User: The target is the B12-binding N-terminal domain of corrinoid protein DSY3155 from Desulfitobacterium hafniense.

Its sequence is: MIMSLLDELKQAIIDGDEDIVAELSQKAVDEDLDLVDTVQSGLVKGIEVVGTAWKEGEMFLPDVMMSAEAMKVGLAILEPEIAKKGMSEG

The starting minibinder is: SVKIKVILIIIRAFTRIINLVEDVEEGEDAEEALEKIEDVAEDAKEDIAEVYEESGEELDLEPVKIIELMADILLQLVEYIDEQNNQ

Computed backbone of the complex, before any changes:
């Protein structure tokens, strides 16, 4: 199975796997990917799936909290790198 | 750039909202957290609108929709935790 880095990141958010989210977020930084797109297409899309699954009864509170915490880990890695790009642009 | 300024507003809003949900899970007041989450979301949307206004670029509503999505999910989560505590 071949998945893009952002598809893998989205799935890691859905799975609530903090370690994988951290790994893939750092990889996006290391590979110089579009980090704005990484947040939107990876992390945000993942949490959107989680929100729908929770409303449909497919996920429960502990699962949703794990996904939210995983998202926070990814954001903590990506934010300083995005801020550095903003400084060099301006 | 506008895209970078906007995404940083989104990131910081999400991080703070998630921390508020975690606070409720740890026993903090749910009603107070609901109010703070709404304030964070409204402030973020205002900041996004201001970034576009100052730049002269046409307002893109997608970032606003992203804020609303995350706030909606996390407000409902706080309400659920609160309901469990009040049974």
């Amino acid at each position: 199975m071949i998945m893009s880095l952002l598809d893998e990141l989205k799935q890691a958010i859905i799975d609530g796997d903090e370690d994988i989210v951290a790994e893939l977020s750092q990889k996006a930084v290391d590979e110089d990917l579009d980090l704005v797109d990484t947040v939107q297409s990876g992390l945000v899309k993942g949490i959107e799936v989680v929100g729908t699954a929770w409303k449909e009864g497919e996920m429960f509170l502990p699962d949703v909290m794990m996904s939210a915490e995983a998202m926070k880990v990814g954001l903590a890695i990506l934010e300083p790198e995005i801020a550095k790009k903003g400084m060099s642009e301006g | 750039s506008v895209k970078i300024k906007v995404i940083l507003i989104i990131i910081r809003a999400f991080t703070r909202i998630i921390n508020l949900v975690e606070d409720v899970e740890e026993g903090e007041d749910a009603e107070e957290a609901l109010e703070k989450i709404e304030d964070v979301a409204e402030d973020a949307k205002e900041d996004i609108a201001e970034v576009y206004e100052e730049s002269g670029e046409e307002l893109d509503l997608e970032p606003v929709k992203i804020i609303e999505l995350m706030a909606d999910i996390l407000l409902q989560l706080v309400e659920y935790i609160d309901e469990q505590n009040n049974q």

What is the site like?

Expert: It is a helical surface, largely nonpolar with charged edges. Binder helix 1 runs along target V39, I82, L75, K72 and A68, while helix 3 covers target V44, W54, L61 and M65. All structures and outcomes here are predictions, with no affinity measurements behind them.

User: How does I18Q/E22Q/Q76Y/L77Y fare in the first round?

Expert: It is inferior by the score, so the start remains the current lead. Y76 settles against target W54 and L61, but Y77 loses target W54 and V64. Q18 leaves target A68, and Q22 trades a salt bridge to target K72 for a hydrogen bond. No single replacement can be blamed.

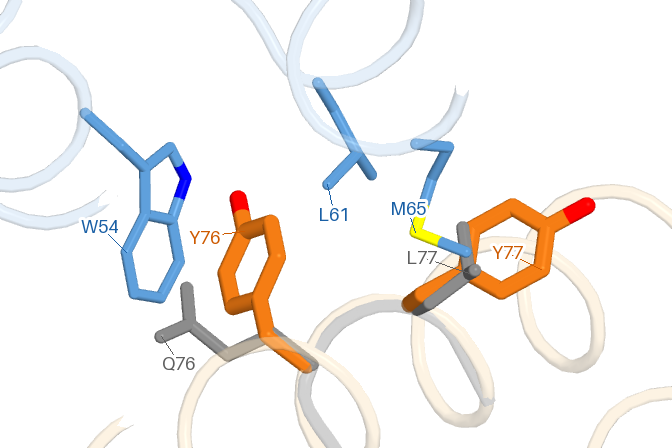
L77Y/Q76Y near target W54, L61 and M65, with the old binder overlaid on the new pose, old side chains gray, new ones orange and target residues blue. Here and below, any dashes link polar atoms that lie close in one sampled model; a bond that most other predictions lack is treated as absent in the text.

User: What about I66L/I73H/Y80F in helix 3?

Expert: Slightly superior by the score, it becomes the current lead. H73 keeps target G51 and also reaches K55. L66 still meets target V44, and F80 stays against target W54 and L61 without the hydroxyl. The small gain belongs to the set.

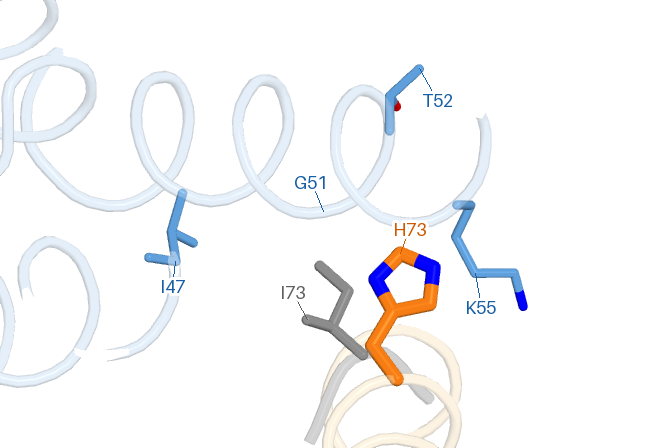
I73H beside target I47, G51, T52 and K55.

User: And I4T/H73I/Q76G?

Expert: That set is inferior by the score and is dropped. T4 exchanges target K85 for I82, I73 gives up target K55, and G76 hardly reaches target W54. Lost packing may matter, as may glycine's tendency to loosen helices.

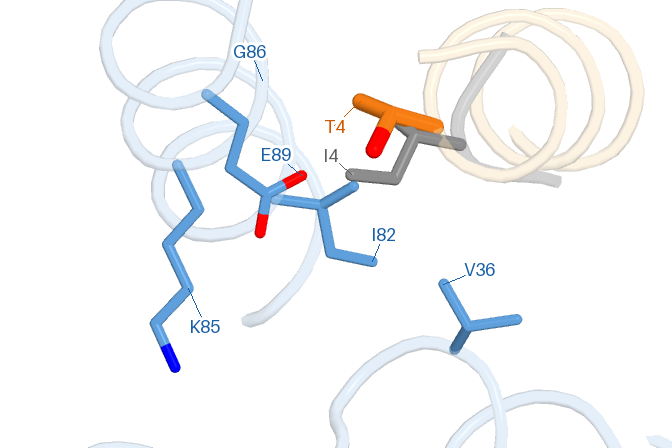
I4T near target I82, K85, G86 and E89.

User: What comes of I18M/E22D/L66T/H73I?

Expert: It is superior by the score and is carried forward. In helix 1, the longer, flexible M18 adds target M65 and E69 to A68 and K72. D22 keeps the salt bridge to target K72, T66 stays on target V44, and I73 swaps target K55 for W54. Broader packing is a plausible cause, though no replacement is isolated.

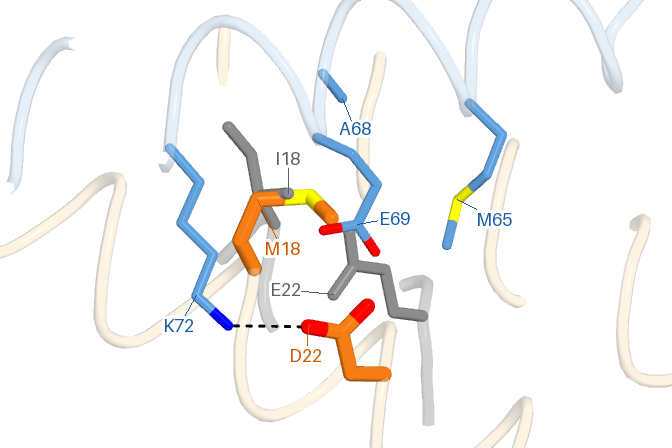
I18M/E22D facing target M65, A68, E69 and K72.

User: What does L77Y do alone?

Expert: The score is about level, so leucine stays. Leucine touches target L61, V64 and M65, whereas tyrosine keeps only M65. Binder I73 picks up target V64, which may compensate.

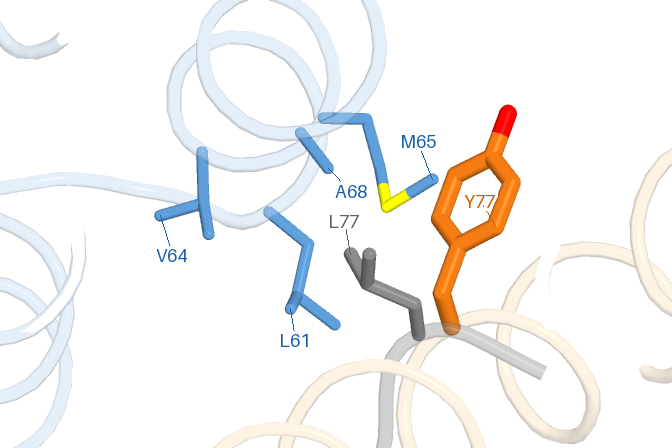
L77Y beside target L61, V64, M65 and A68.

User: And I17M, in helix 1?

Expert: This replacement is superior by the score and joins the current lead. Neither side chain makes lasting contact with the target, so the contacts do not explain the gain.

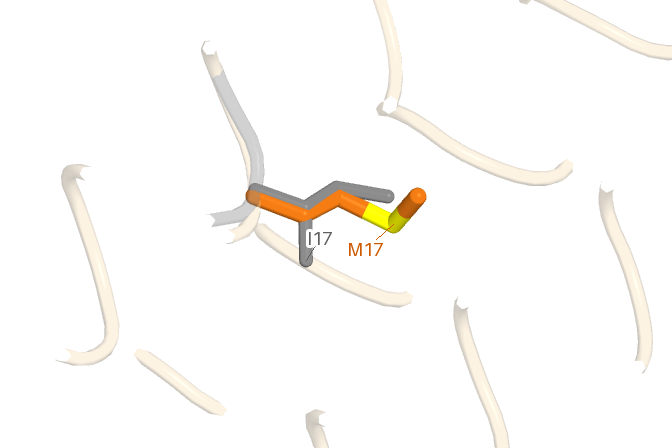
I17M, with no target residue near enough to draw.

User: How about S1N/E25M/I81H?

Expert: It roughly ties with the current lead and is not kept. N1 preserves the hydrogen bond to target E89. M25 removes a negative charge near target E69 and touches M65, while H81 loses its contact with that same methionine. These effects may cancel.

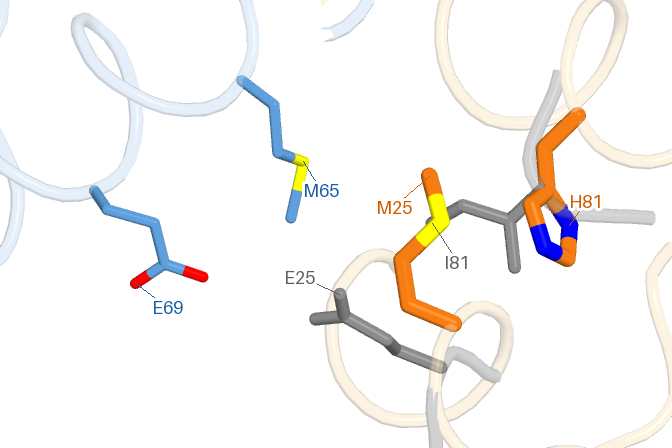
E25M/I81H near target M65 and E69.

User: Where does K3W/I7V/D22W/L77I land?

Expert: It is far inferior by the score, and the current lead stands. W22 gains contact with target M65 and E69 but forfeits the K72 salt bridge, and I77 loses target L61. W3 and V7 reach target Q40, though the shorter V7 leaves target I82. The added aromatic surface apparently cannot repay the losses.

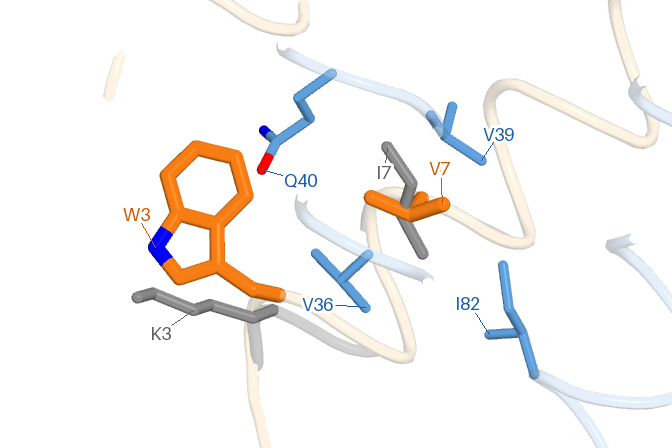
I7V/K3W beside target V36, V39, Q40 and I82.

User: What about S1Y/T66L/L77W?

Expert: By the score it is far inferior, so it is discarded. Y1 loses the hydrogen bond to target E89, while L66 still meets target V44. W77 trades target V64 for P62, and helix 1 sheds contacts with target V36 and V39. The bulky indole may shift the binder, but it is not tested alone.

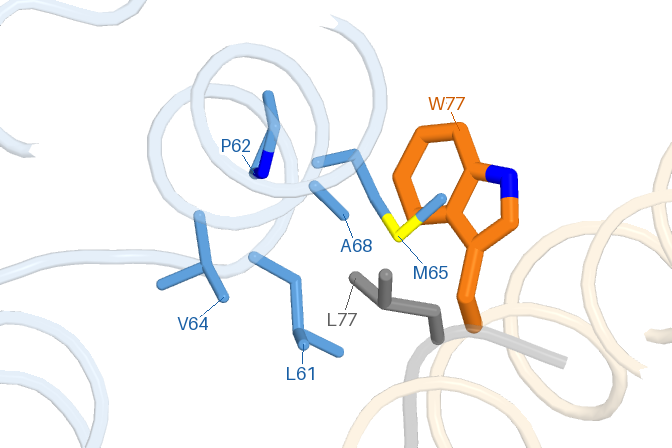
L77W among target L61, P62, V64 and M65.

User: And I4N/L8E/D22T/D72W?

Expert: This round is also far inferior by the score, and nothing carries over. N4 loses the packing on target K85, G86 and E89. E8 keeps only target I82, bringing an acid to where leucine touched target E79. W72 lies against target W54 and K55, but the salt bridges to target K55, K72 and E79 all disappear. Both kinds of loss probably contribute.

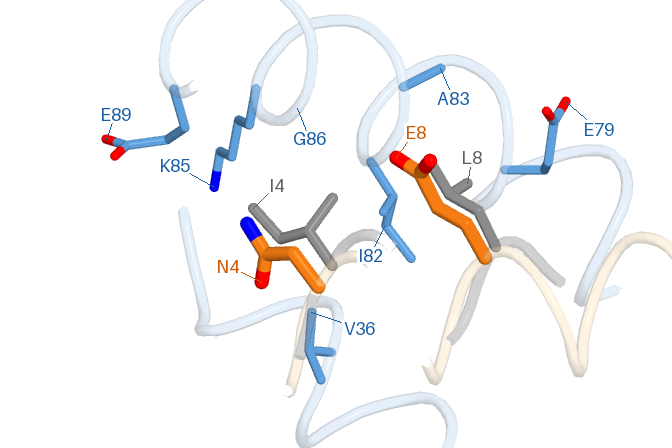
L8E/I4N near target E79, I82, A83, K85 and E89.

User: How does L8M compare?

Expert: It scores about the same, and leucine is retained. Methionine touches the same target E79, I82 and A83, suggesting that either nonpolar chain suits this spot.

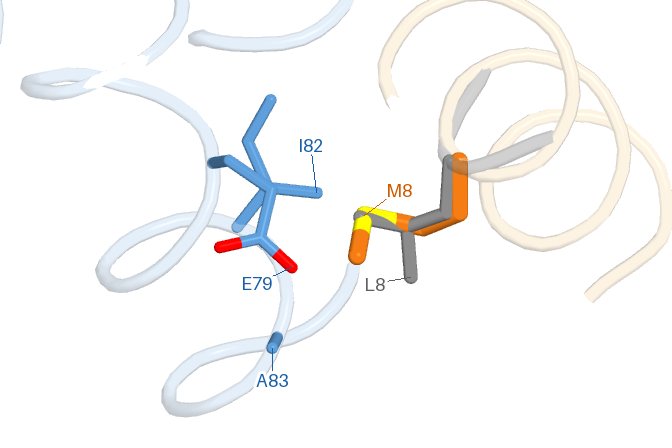
L8M against target E79, I82 and A83.

User: What happens with I11Y?

Expert: The result is far inferior by the score, so isoleucine stays. Tyrosine keeps target L75 and E79 but exchanges V39 for A76. Further along helix 1, F14 loses target A68 and M18 loses target M65. The rigid, polar-tipped ring likely fits poorly here and displaces the helix.

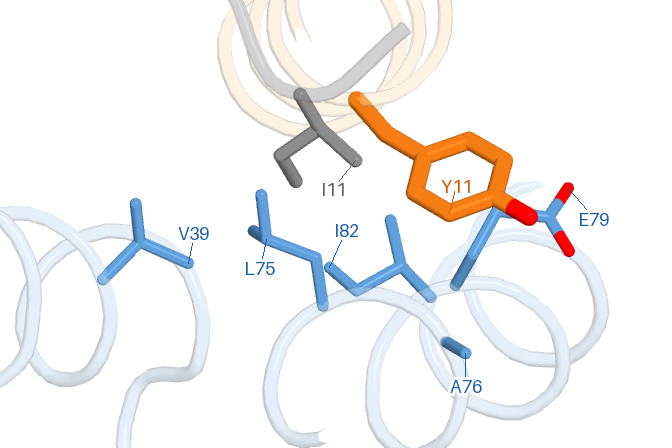
I11Y among target V39, L75, A76 and E79.

User: And I81L?

Expert: The score hardly moves, leaving the current lead in place. Both isomers rest on target M65, so branching seems unimportant at this end of helix 3.

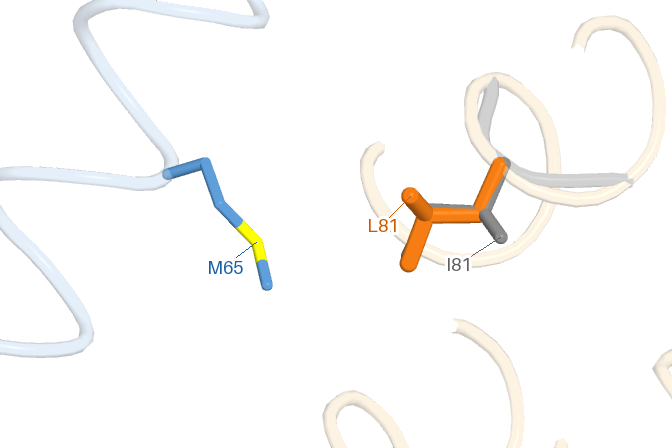
I81L beside target M65.

User: What does I11M/F14V/F80Y give?

Expert: It is about even by the score and is not adopted. M11 holds target V39, L75 and E79 and adds L78 and I82. The small V14 keeps target L75 but loses A68, M71 and K72, while Y80 preserves the contacts of phenylalanine. A gain at position 11 may mask a loss at 14.

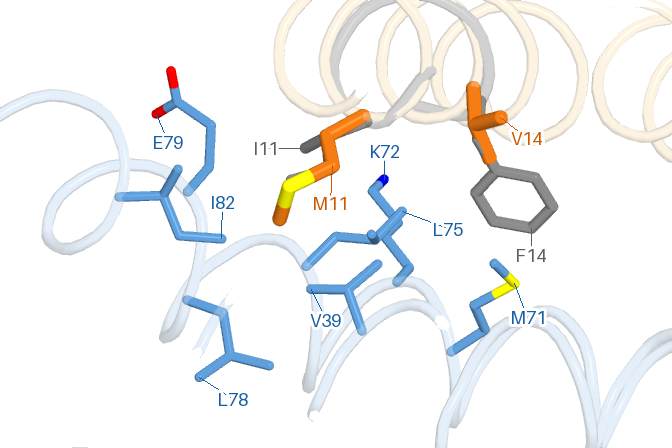
I11M/F14V near target V39, M71, L75, L78 and I82.

User: How about I4T/E25K/L69T/Q76G?

Expert: Again the score is essentially unchanged, as is the current lead. T4 exchanges packing for a hydrogen bond to target E89, and K25 turns a like-charge pairing with target E69 into a salt bridge. T69 and G76 only graze target E48 and W54, respectively. New polar contacts may offset the thinner packing.

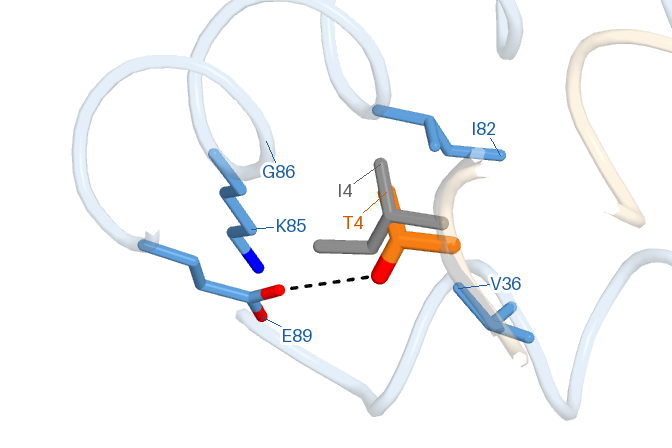
I4T beside target K85, G86 and E89.

User: And Q76A?

Expert: Alanine is slightly superior by the score and enters the current lead. It touches target W54 just as glutamine does, so the contacts offer no explanation. Its strong preference for helices may help.

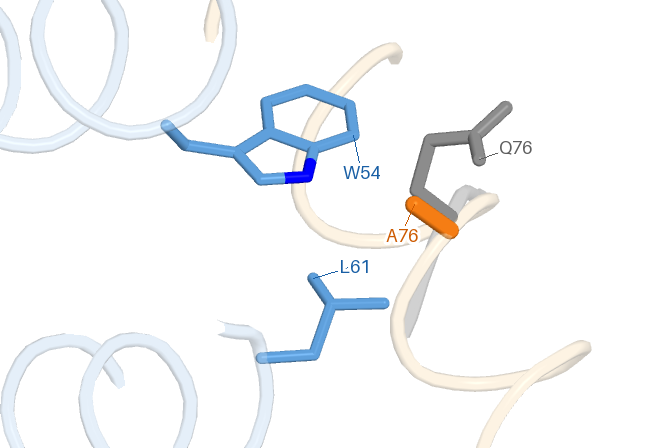
Q76A next to target W54 and L61.

User: What about F14Y/M18I/E25K/A76G?

Expert: It comes out about level and is set aside. Y14 hydrogen-bonds to the backbone of target A68 but loses K72. I18 leaves target M65, which K25 picks up while forming a salt bridge with target E69. G76 only brushes target W54. The trades appear to balance.

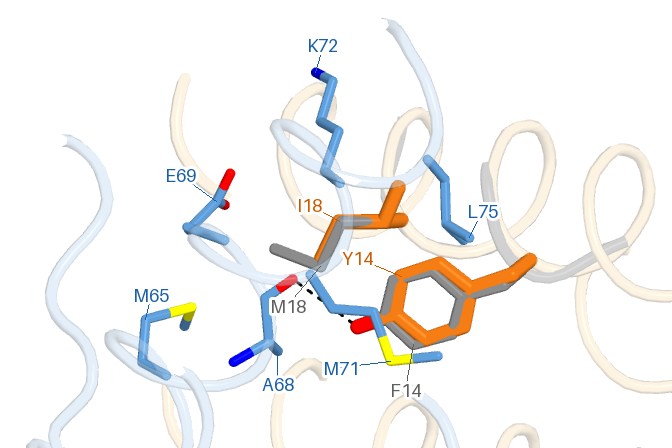
F14Y/M18I facing target M65, A68, M71, K72 and L75.

User: Which design is best overall?

Expert: The one carrying I17M/I18M/E22D/I66T/Q76A/Y80F is far superior to the start by the score, and its interface is predicted with confidence.

Its sequence is: SVKIKVILIIIRAFTRMMNLVDDVEEGEDAEEALEKIEDVAEDAKEDIAEVYEESGEELDLEPVKTIELMADILLALVEFIDEQNNQ

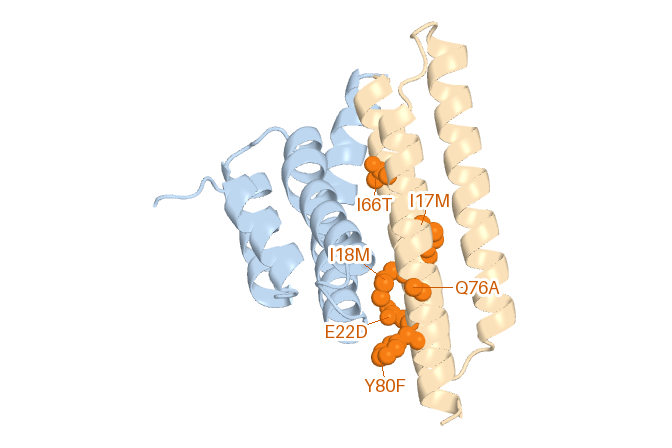
The final complex, with the target pale blue, the binder pale orange and side chains that differ from the start as orange spheres.

User: What does this target want from a binder?

Expert: The predictions favor a nonpolar stripe on helix 1. Binder I4, I7, L8 and I11 cover the region around target V39, L75, I82 and G86, while F14 and M18 continue toward target A68 and M65. Position 11 appears to need an aliphatic chain, and methionine is favored at 17 despite lacking a steady contact.

On helix 3, the favored design puts nonpolar I73 and small A76 against target W54, with L77, aromatic F80 and I81 over the patch from target L61 to M65. At the edges, binder R12, D22 and D72 pair with target E79, K72 and K55, and T66 hydrogen-bonds to target E48.

The clearest thing to avoid is tyrosine at binder position 11. Less certainly, because they occur only in combinations, the predictions disfavor tryptophan at 77, an acid at 8 and giving up the salt bridges.